# Fitting a minibinder to a SEC-C motif-containing protein

On this site of a SEC-C motif-containing protein from Carnobacterium, acidic side chains lie among exposed aromatic rings. A binder must bury greasy surface without stranding nearby charges, since a carboxylate stripped of water needs another partner. The designs here were 83-residue minibinders. All structures and binding effects were computed, not measured, and may be mistaken.

Target: MKRIVKYANALARLYGVVQFEKVVEIYNSQNKTKWTLEKAKIAIQADKEALEKDFIYLHRDWIVHETVLEEDTFDELVVNQQSKPFYIPEQDELLKRTNEFYEEETKEYLNLKEYITTKVVEGDSFIAEMISDDIRGHCLYGFSLDYALREFNFREVRFKSKEQMDKVAQLIIELANHTRIRENNGFTPAELHEQMIKSESSLSDKPVIKKVGRNDPCPCGSGKKYKKCCLNKV

Starting binder: RRRDEARDLIESDFPDFFPDDIFEELLELIENGDREEFFRVFRRFIRRQFRRLERRDGFDDEAAVEAFAEIRQAFDELLRLFR

In silico complex, binder last:
Amino acid sequence: MKRIVKYANALARLYGVVQFEKVVEIYNSQNKTKWTLEKAKIAIQADKEALEKDFIYLHRDWIVHETVLEEDTFDELVVNQQSKPFYIPEQDELLKRTNEFYEEETKEYLNLKEYITTKVVEGDSFIAEMISDDIRGHCLYGFSLDYALREFNFREVRFKSKEQMDKVAQLIIELANHTRIRENNGFTPAELHEQMIKSESSLSDKPVIKKVGRNDPCPCGSGKKYKKCCLNKV
Amino acid sequence: RRRDEARDLIESDFPDFFPDDIFEELLELIENGDREEFFRVFRRFIRRQFRRLERRDGFDDEAAVEAFAEIRQAFDELLRLFR
């Protein structure tokens, strides 16, 4: 598989959707051999079957990850990406994403996993890993704190106190704010927020993801207020 | 044999959860001992199903929530068998 096609794969995983023009632009910025758009389209189309084995599809003249098609989020994602800068990792880091199971191990992920292991499940590292991995998935794909917290309930893991639940929620929010998401063209919420502060000259010291308010509809979908549903079940 | 236990778990707890072609692919991967491809297929499909259910108006049906808890626990058991 030619390197330009590996770029198409990795960038579609990173951004969820990517145009051929952007793939060529990024490839040419990082490689001595330059590709025209026309030549790149031919090479990528020639490897369509290999890309599909890696869950990368050609859709509406874009290169798209399978999850975008399965969840029918193409239009939403394109809109959310408009006018945002692109996170462009170095070639070696970028190409790790051709592995479907590549996950960036941030300190926020490790902090959450360690707290769950040592404080919530008292050394059961297997359950801690399963919960932490699934919570990281919620951070990648439409974050909801309530849905992330349900991963404990699904495994009949209870918090020892409200204070412990609040600490876990804080760690999950920190993870979410430091997880690269497709709607930000691969930037984390914290990184993009920091860039927006610099361009607006206004001071903001808080990441943009907020806790669910007590009186908000419960994210579990019960239709009850959070305080009357998931907040009180710890 | 751990492969036999994983096959039995999939056949007993998940037979209606997977489309027939995915179910047969998973069984073949277990029989061949192809752990990496099994995780690839299994995780992709399971994440898709959970994601689809989460995108509805949440889990306001207690029976649906209990079913998801059972599936999560069975999924954890399968992953433990392949450790």
């Amino acid at each position: 598989m030619k390197r330009i096609v590996k770029y198409a794969n990795a960038l579609a995983r990173l951004y969820g959707v990517v145009q051929f023009e952007k793939v060529v632009e990024i490839y040419n910025s990082q490689n001595k051999t330059k590709w025209t758009l026309e030549k790149a389209k031919i090479a990528i189309q020639a490897d369509k079957e290999a890309l599909e084995k890696d869950f990368i599809y050609l859709h509406r003249d874009w290169i798209v990850h399978e999850t975008v098609l399965e969840e029918d989020t193409f239009d939403e994602l394109v809109v959310n990406q408009q006018s945002k800068p692109f996170y462009i990792p170095e070639q070696d880091e970028l190409l790790k994403r051709t592995n479907e199971f590549y996950e960036e191990e941030t300190k926020e992920y490790l902090n959450l996993k360690e707290y769950i292991t040592t404080k919530v499940v008292e050394g059961d590292s297997f359950i801690a890993e399963m919960i932490s991995d699934d919570i990281r998935g919620h951070c990648l794909y439409g974050f909801s704190l309530d849905y992330a917290l349900r991963e404990f309930n699904f495994r009949e893991v209870r918090f020892k106190s409200k204070e412990q639940m609040d600490k876990v929620a804080q760690l999950i929010i920190e993870l979410a704010n430091h997880t690269r998401i497709r709607e930000n063209n691969g930037f984390t919420p914290a990184e993009l927020h920091e860039q927006m502060i610099k361009s607006e000259s206004s001071l903001s010291d808080k990441p943009v993801i907020k806790k669910v308010g007590r009186n908000d509809p419960c994210p579990c979908g019960s239709g009850k207020k959070y305080k009357k549903c998931c907040l009180n079940k710890v | 044999r751990r492969r036999d236990e994983a096959r039995d778990l999939i056949e007993s707890d998940f037979p209606d959860f997977f489309p027939d072609d995915i179910f047969e692919e998973l069984l073949e991967l277990i029989e061949n001992g192809d752990r990496e491809e099994f995780f690839r297929v299994f995780r992709r499909f399971i994440r898709r199903q959970f994601r689809r259910l989460e995108r509805r108006d949440g889990f306001d049906d207690e029976a649906a929530v209990e079913a998801f808890a059972e599936i999560r626990q069975a999924f954890d058991e399968l992953l433990r068998l392949f450790r």

Each step altered the parent, meaning the best design up to that point. Replaced residues always belong to the binder, and the partners they touched belong to the target.

## The two helices and their connecting loop

Step 1 combined F39A, F59W, E66D and A69F. Binder F39, on helix 3, grazed target F101, and F59, in the loop, lay against R150. On helix 4, A69 touched F154 and E66 had no regular partner. Next to the parent, the variant was predicted to bind worse. It had no reliable pose, so the cause remained unclear.

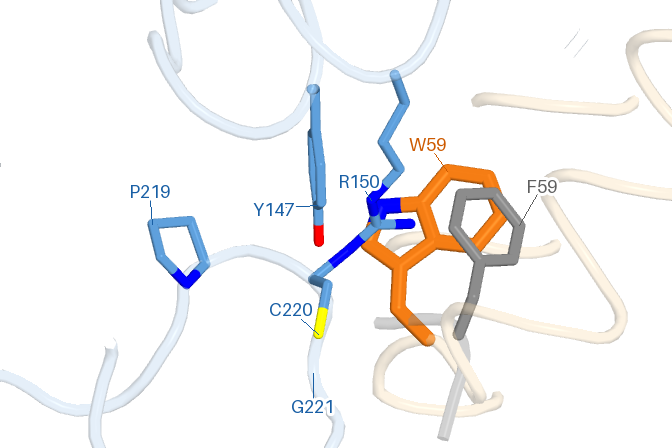
F59W overlaid on the parent's pose near target Y147 and R150, with the old side chain gray, the new one orange and target residues blue. The close-ups each come from a single predicted structure, whose polar contacts are dashed; the description keeps to bonds found in a majority of the models.

Step 2 made D60Y and D76V. Loop residue D60 brushed target S222, while D76, on helix 4, rested on F126 and M130 and formed a salt bridge with R155. The computed affinity, set against the parent's, came out behind. No dependable pose emerged. Valine cannot pair with arginine, which may have contributed.

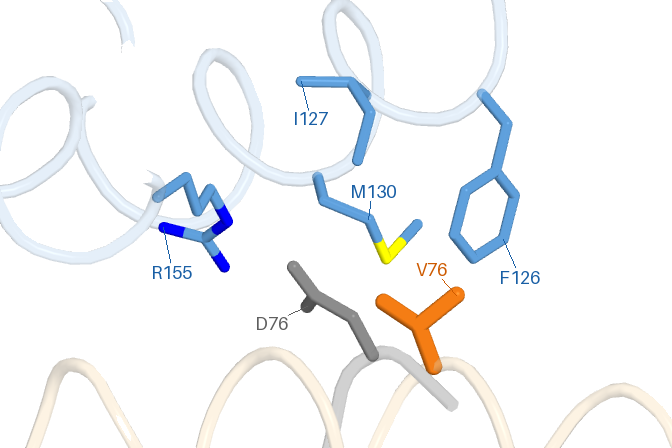
D76V overlaid on the parent's pose beside target F126, M130 and R155.

Step 3 introduced R40M, R51V, R80I and R83K. Binder R40 paired with target D54 and E100, hydrogen-bonded to the K53 backbone and touched F55 and F101. R51 paired with E71 and lay on Y141, while R80 and R83 covered F126. The variant was modelled as binding more loosely, and its placement was uncertain. Removing positive charge opposite acidic residues was a plausible cause.

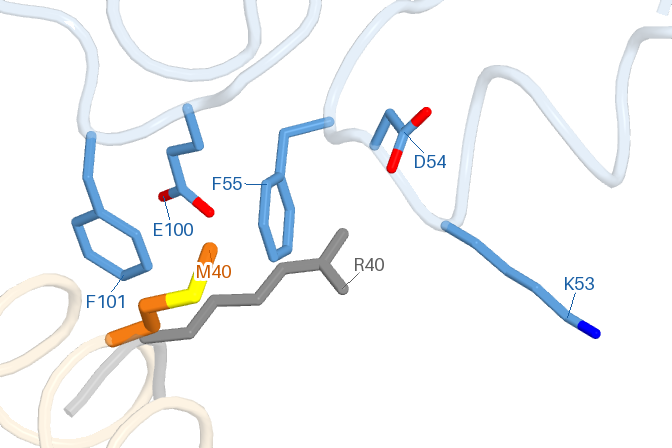
R40M overlaid on the parent's pose among target K53, D54, F55, E100 and F101.

## Around target F101, D133 and D134

Step 4 paired R40K with I46K, both on helix 3. R40 had the partners just described, whereas I46 had no consistent contact. Compared with the parent, the variant was predicted to bind far better, and it became the new parent.

The binder shifted. K40 touched only target F101, and K46 formed a salt bridge with D134, though close to the like charge of R155. Binder V41 also reached F101, and R43 gained a hydrogen bond to its backbone and a salt bridge with E103. The added charge and the reseated helix probably helped, but neither replacement was tested alone.

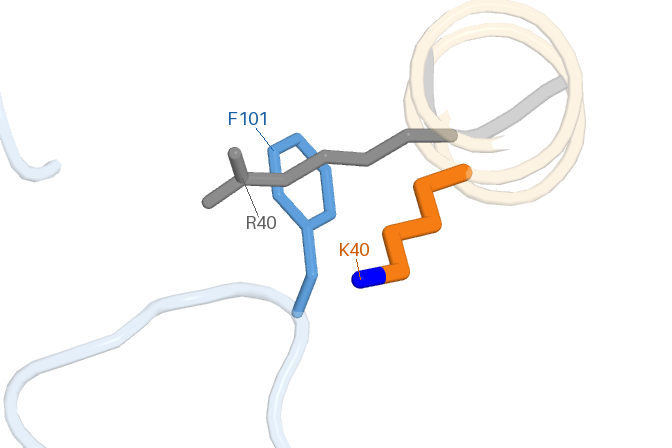
R40K beside target F101, with the old binder overlaid on the new pose.

Step 5 made R47G and R72N. Binder R47, on helix 3, paired with target E103 and D133, hydrogen-bonded to the D133 backbone and lay over G137. R72, on helix 4, paired with D134 and E151 and touched F154. Predicted affinity came out far behind the parent's, with no trustworthy pose. Both replacements removed salt bridges, and glycine may also have weakened the helix.

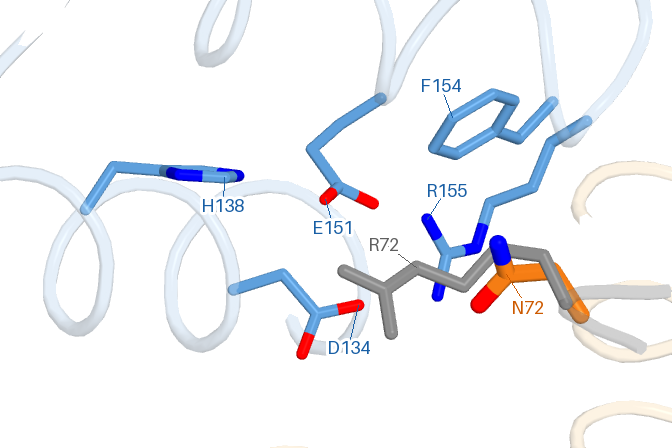
R72N near target D134, E151, F154 and R155.

Step 6 combined F39M, K46A, A69E and L79P. Binder F39 now lay on target M130 and D133, K46 paired with D134, A69 touched F154, and L79 covered F126 and M130. The variant was computed to bind much more loosely and could not be placed with confidence. A lost salt bridge and a proline within helix 4 were both reasonable suspects.

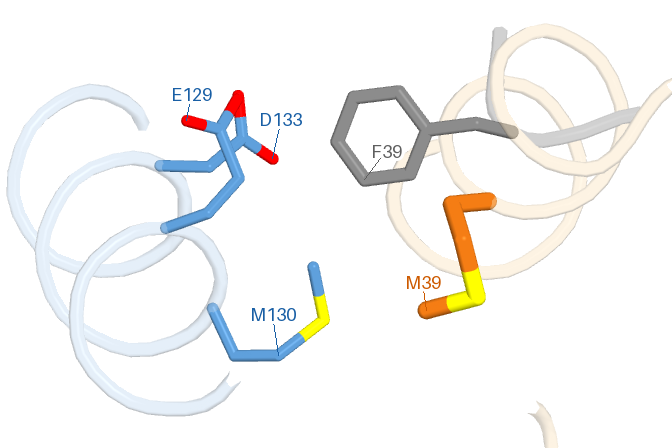
F39M overlaid on the parent's pose beside target E129, M130 and D133.

Step 7 brought R44Q, R56E, F68W and L79M. Binder R44 paired with target E66 and E100 and touched F55 and F101, while R56 had no stable partner. F68 lay on F154, and L79 on F126 and M130. Next to the parent, this variant was predicted to bind better, and it was carried forward.

Q44 kept only the F101 contact, and E56 made none. W68 hydrogen-bonded to target E151, which phenylalanine cannot do, and M79 covered the same patch as leucine. Binder K46 gained a salt bridge with D133, and R47 and F50 reached Y141. Together these gains may have outweighed the lost pairings of R44.

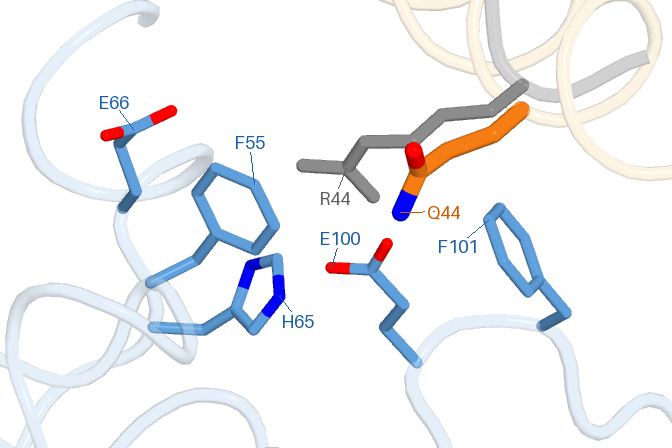
R44Q among target F55, E66, E100 and F101.

## Along target Y141, Y147 and F154

Step 8 made R52M, E54D, F59H and Q73M. Binder R52 and E54 only skimmed target E71 and G142, respectively. F59 lay on Y147, and Q73 had no lasting contact. The modelled affinity came out behind the parent's.

M52 had no regular partner, but D54 touched G142, H59 stayed on Y147, and M73 reached F154 and R155. Binder R55, however, lost its contact with target T73 and its salt bridge with E76, perhaps costing more than the new packing returned.

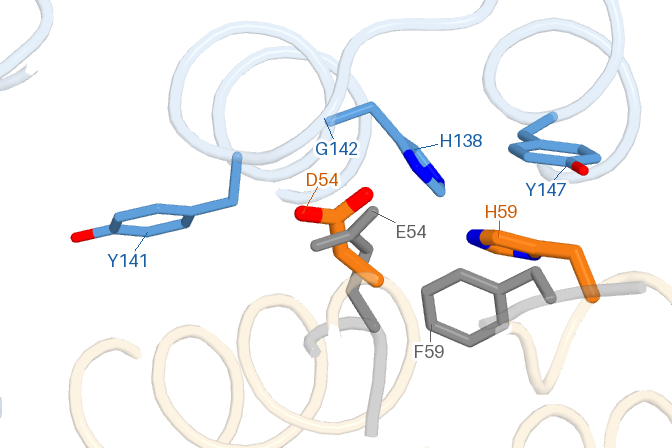
F59H and E54D near target Y141, G142 and Y147.

Step 9 paired R72N with F75Y on helix 4. Binder R72 formed a salt bridge with target E151 and lay against F154 and R155, while F75 touched M130. The variant was predicted to bind far more loosely.

N72 only hydrogen-bonded to E151, Y75 stayed on M130, and binder R35 and K46 lost salt bridges with E129 and D133. The short, polar asparagine may have covered F154 poorly, though the tyrosine could have shared the blame.

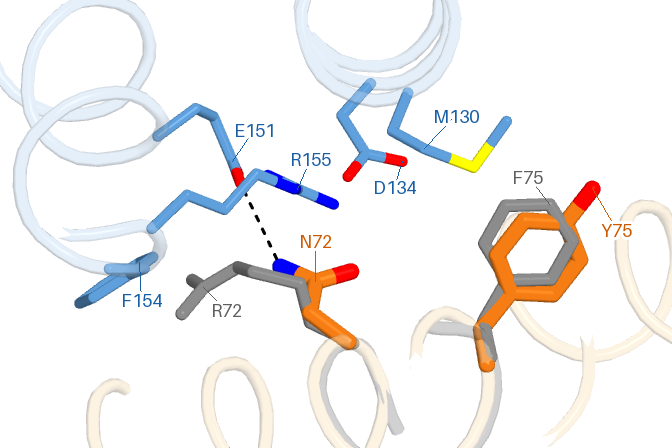
R72N and F75Y beside target M130, E151, F154 and R155.

Step 10 combined E37K, R47E, R51A and F59L. Binder E37 grazed target F101. R47 paired with E103 and D133 and stretched across G137, L140 and Y141. R51 engaged E71 and Y141, and F59 lay on Y147. Beside the parent, the variant was expected to bind much worse.

K37 rested on F101, and L59 kept Y147 while adding a backbone hydrogen bond to R150. E47 touched only Y141, with a hydrogen bond, and A51 hardly reached the target. Reversing one charge and deleting another opposite acidic residues was the likeliest cause.

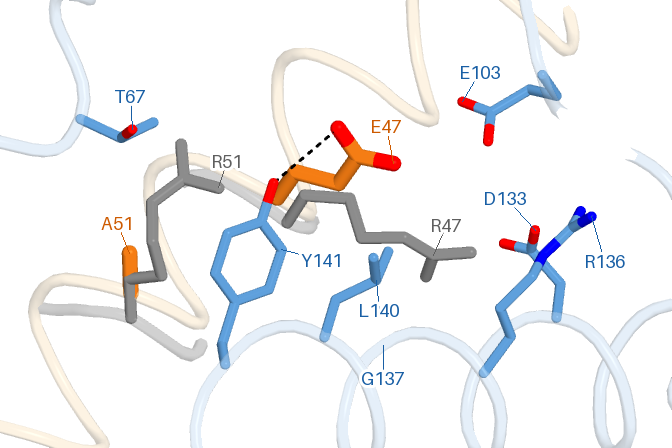
R47E and R51A near target T67, E103, D133 and Y141.

Step 11 introduced F39A, R47A, R55V and R72N. Binder F39 touched target E129 and D133, and R55 touched E71 and T73 and paired with E76. R47 and R72 held their salt bridges, with E103 and D133 and with E151, respectively. Computed affinity fell far behind the parent's, and no clear pose was found. The result again suggested a need for R47, without isolating it.

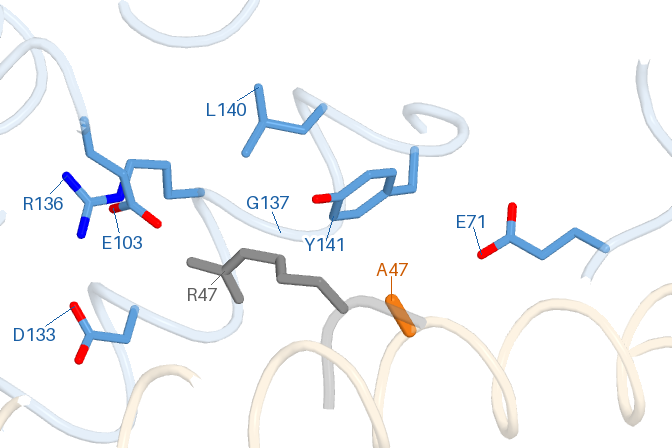
R47A near target E103, D133, G137 and Y141.

Step 12 made F39I, R48I, F59M and R72F. Binder R48 paired with target E66 and E70 and touched T67. F39 lay by E129 and D133, F59 on Y147, and R72 by E151, F154 and R155. The variant was modelled as binding far more loosely. Without a credible pose, no single cause could be identified.

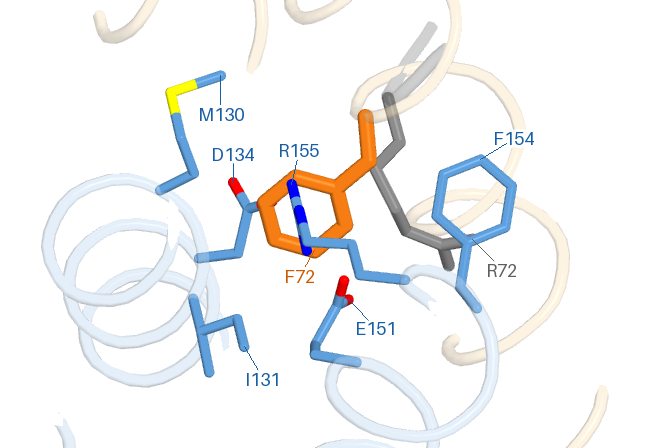
R72F overlaid on the parent's pose near target D134, E151, F154 and R155.

## Between target E103 and R155

Step 13 combined R43N, R55N, R72W and M79V. Binder R43 paired with target E103 and D133 and hydrogen-bonded to the F101 backbone. R55 paired with E76, R72 with E151, and M79 covered F126 and M130. Next to the parent, the variant was predicted to bind far worse.

In the shifted pose, W72 hydrogen-bonded to E151 and touched F154, and V79 kept methionine's partners. Neither asparagine held a contact, so the loss probably arose at least partly on helix 3.

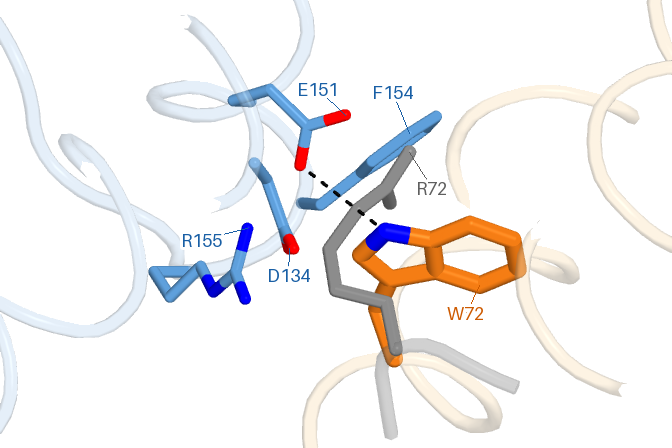
R72W beside target D134, E151, F154 and R155.

Step 14 made R43Q, R72F, Q73F and D76N. Binder R43 and R72 had the same partners as before, Q73 had none, and D76 touched target M130 and paired with R155. The predicted affinity came out far behind, and the pose was unresolved. Glutamine and asparagine resemble the residues they replaced in polarity, but cannot form salt bridges, which may have mattered.

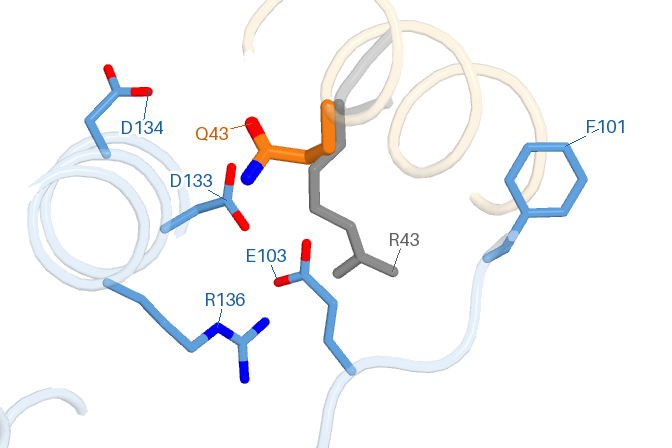
R43Q overlaid on the parent's pose near target F101, E103 and D133.

Step 15 introduced R43Y, R48H, F59Y and Q73N. Binder R43 paired with target E103 and D133, and R48 with E66 and E70. F59 lay on Y147, and Q73 was unengaged. The variant was computed to bind much more loosely.

The pose moved. Y43 touched only F101, H48 lay against E70 and hydrogen-bonded to E71, and N73 grazed F154. Y59 spread across Y147, R150 and F154, but this apparently could not offset the missing salt bridges.

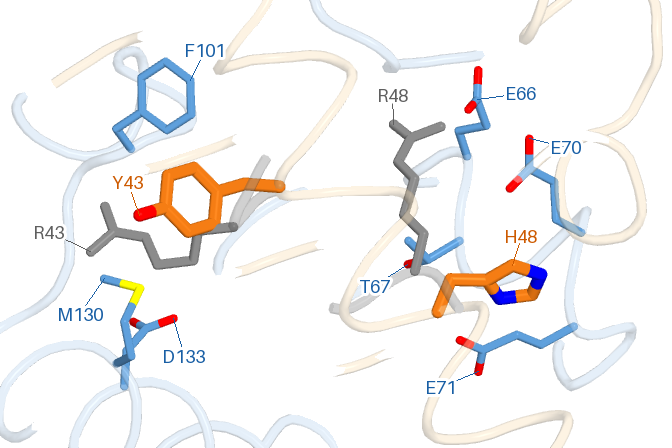
R43Y and R48H near target E70, E71, F101 and D133.

Step 16 combined R48K, F59Y, R72I and R83Q. Binder R48 paired with target E66 and E70, and F59 lay on Y147. R72 paired with E151 while pressing against F154 and the like-charged R155, and terminal R83 touched F126. Against the parent, the variant was predicted to bind better, and it was kept.

The binder shifted again. K48 retained the E70 salt bridge, and Q83 stayed on F126. Y59 covered Y147, R150 and F154, with a backbone hydrogen bond to R150. I72 lay on F154 and R155, supplying compact nonpolar surface without charge repulsion. An arginine at 72 was therefore dispensable in this setting. Since Y59 had also appeared in step 15, it could not ensure a predicted gain by itself.

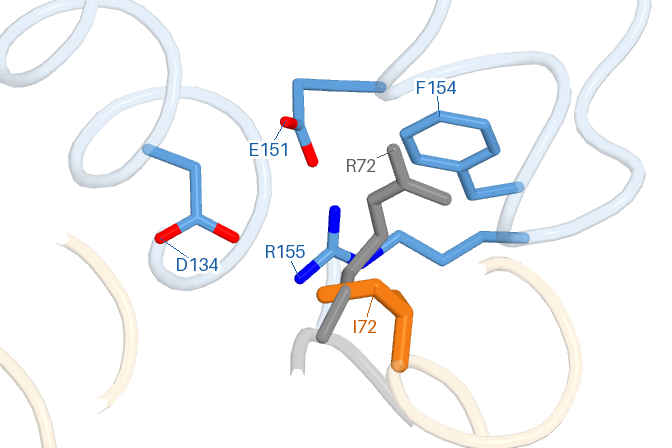
R72I beside target D134, E151, F154 and R155.

## What this target wants

The best design came from step 16 and carried the replacements of steps 4, 7 and 16. It had a confidently modelled interface and was predicted to bind far better than the starting design.

Final binder: RRRDEARDLIESDFPDFFPDDIFEELLELIENGDREEFFKVFRQFKRKQFRRLEREDGYDDEAAVEAWAEIIQAFDELMRLFQ

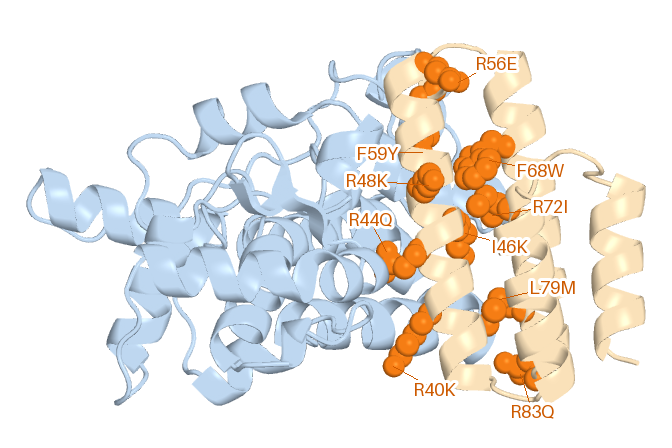
The final complex, with the target pale blue, the binder pale orange and side chains that differ from the start as orange spheres.

The predictions favor long, positive side chains along helix 3. Binder R43 and R47 paired with target E103 and D133, K46 with D134, K48 with E70, and R51 and R55 with E71. Every variant that replaced R43 or R47 had far weaker predicted binding, although each carried other replacements too. Near target F101, close packing by binder K40, V41 and Q44 appeared sufficient without salt bridges.

For the loop and helix 4, the predictions favor mostly nonpolar coverage. Binder Y59, W68, A69 and I72 surrounded target F154, with Y59 also on Y147. M79 covered F126 and M130, while D76 offered a negative charge to R155.

The predictions argue against removing the positive charges facing target E103, D133, D134 and E71, neutralizing binder D76, or putting proline in helix 4. Position 72 called for care: asparagine, phenylalanine and tryptophan appeared only in variants predicted to bind far worse, whereas isoleucine belonged to the best design.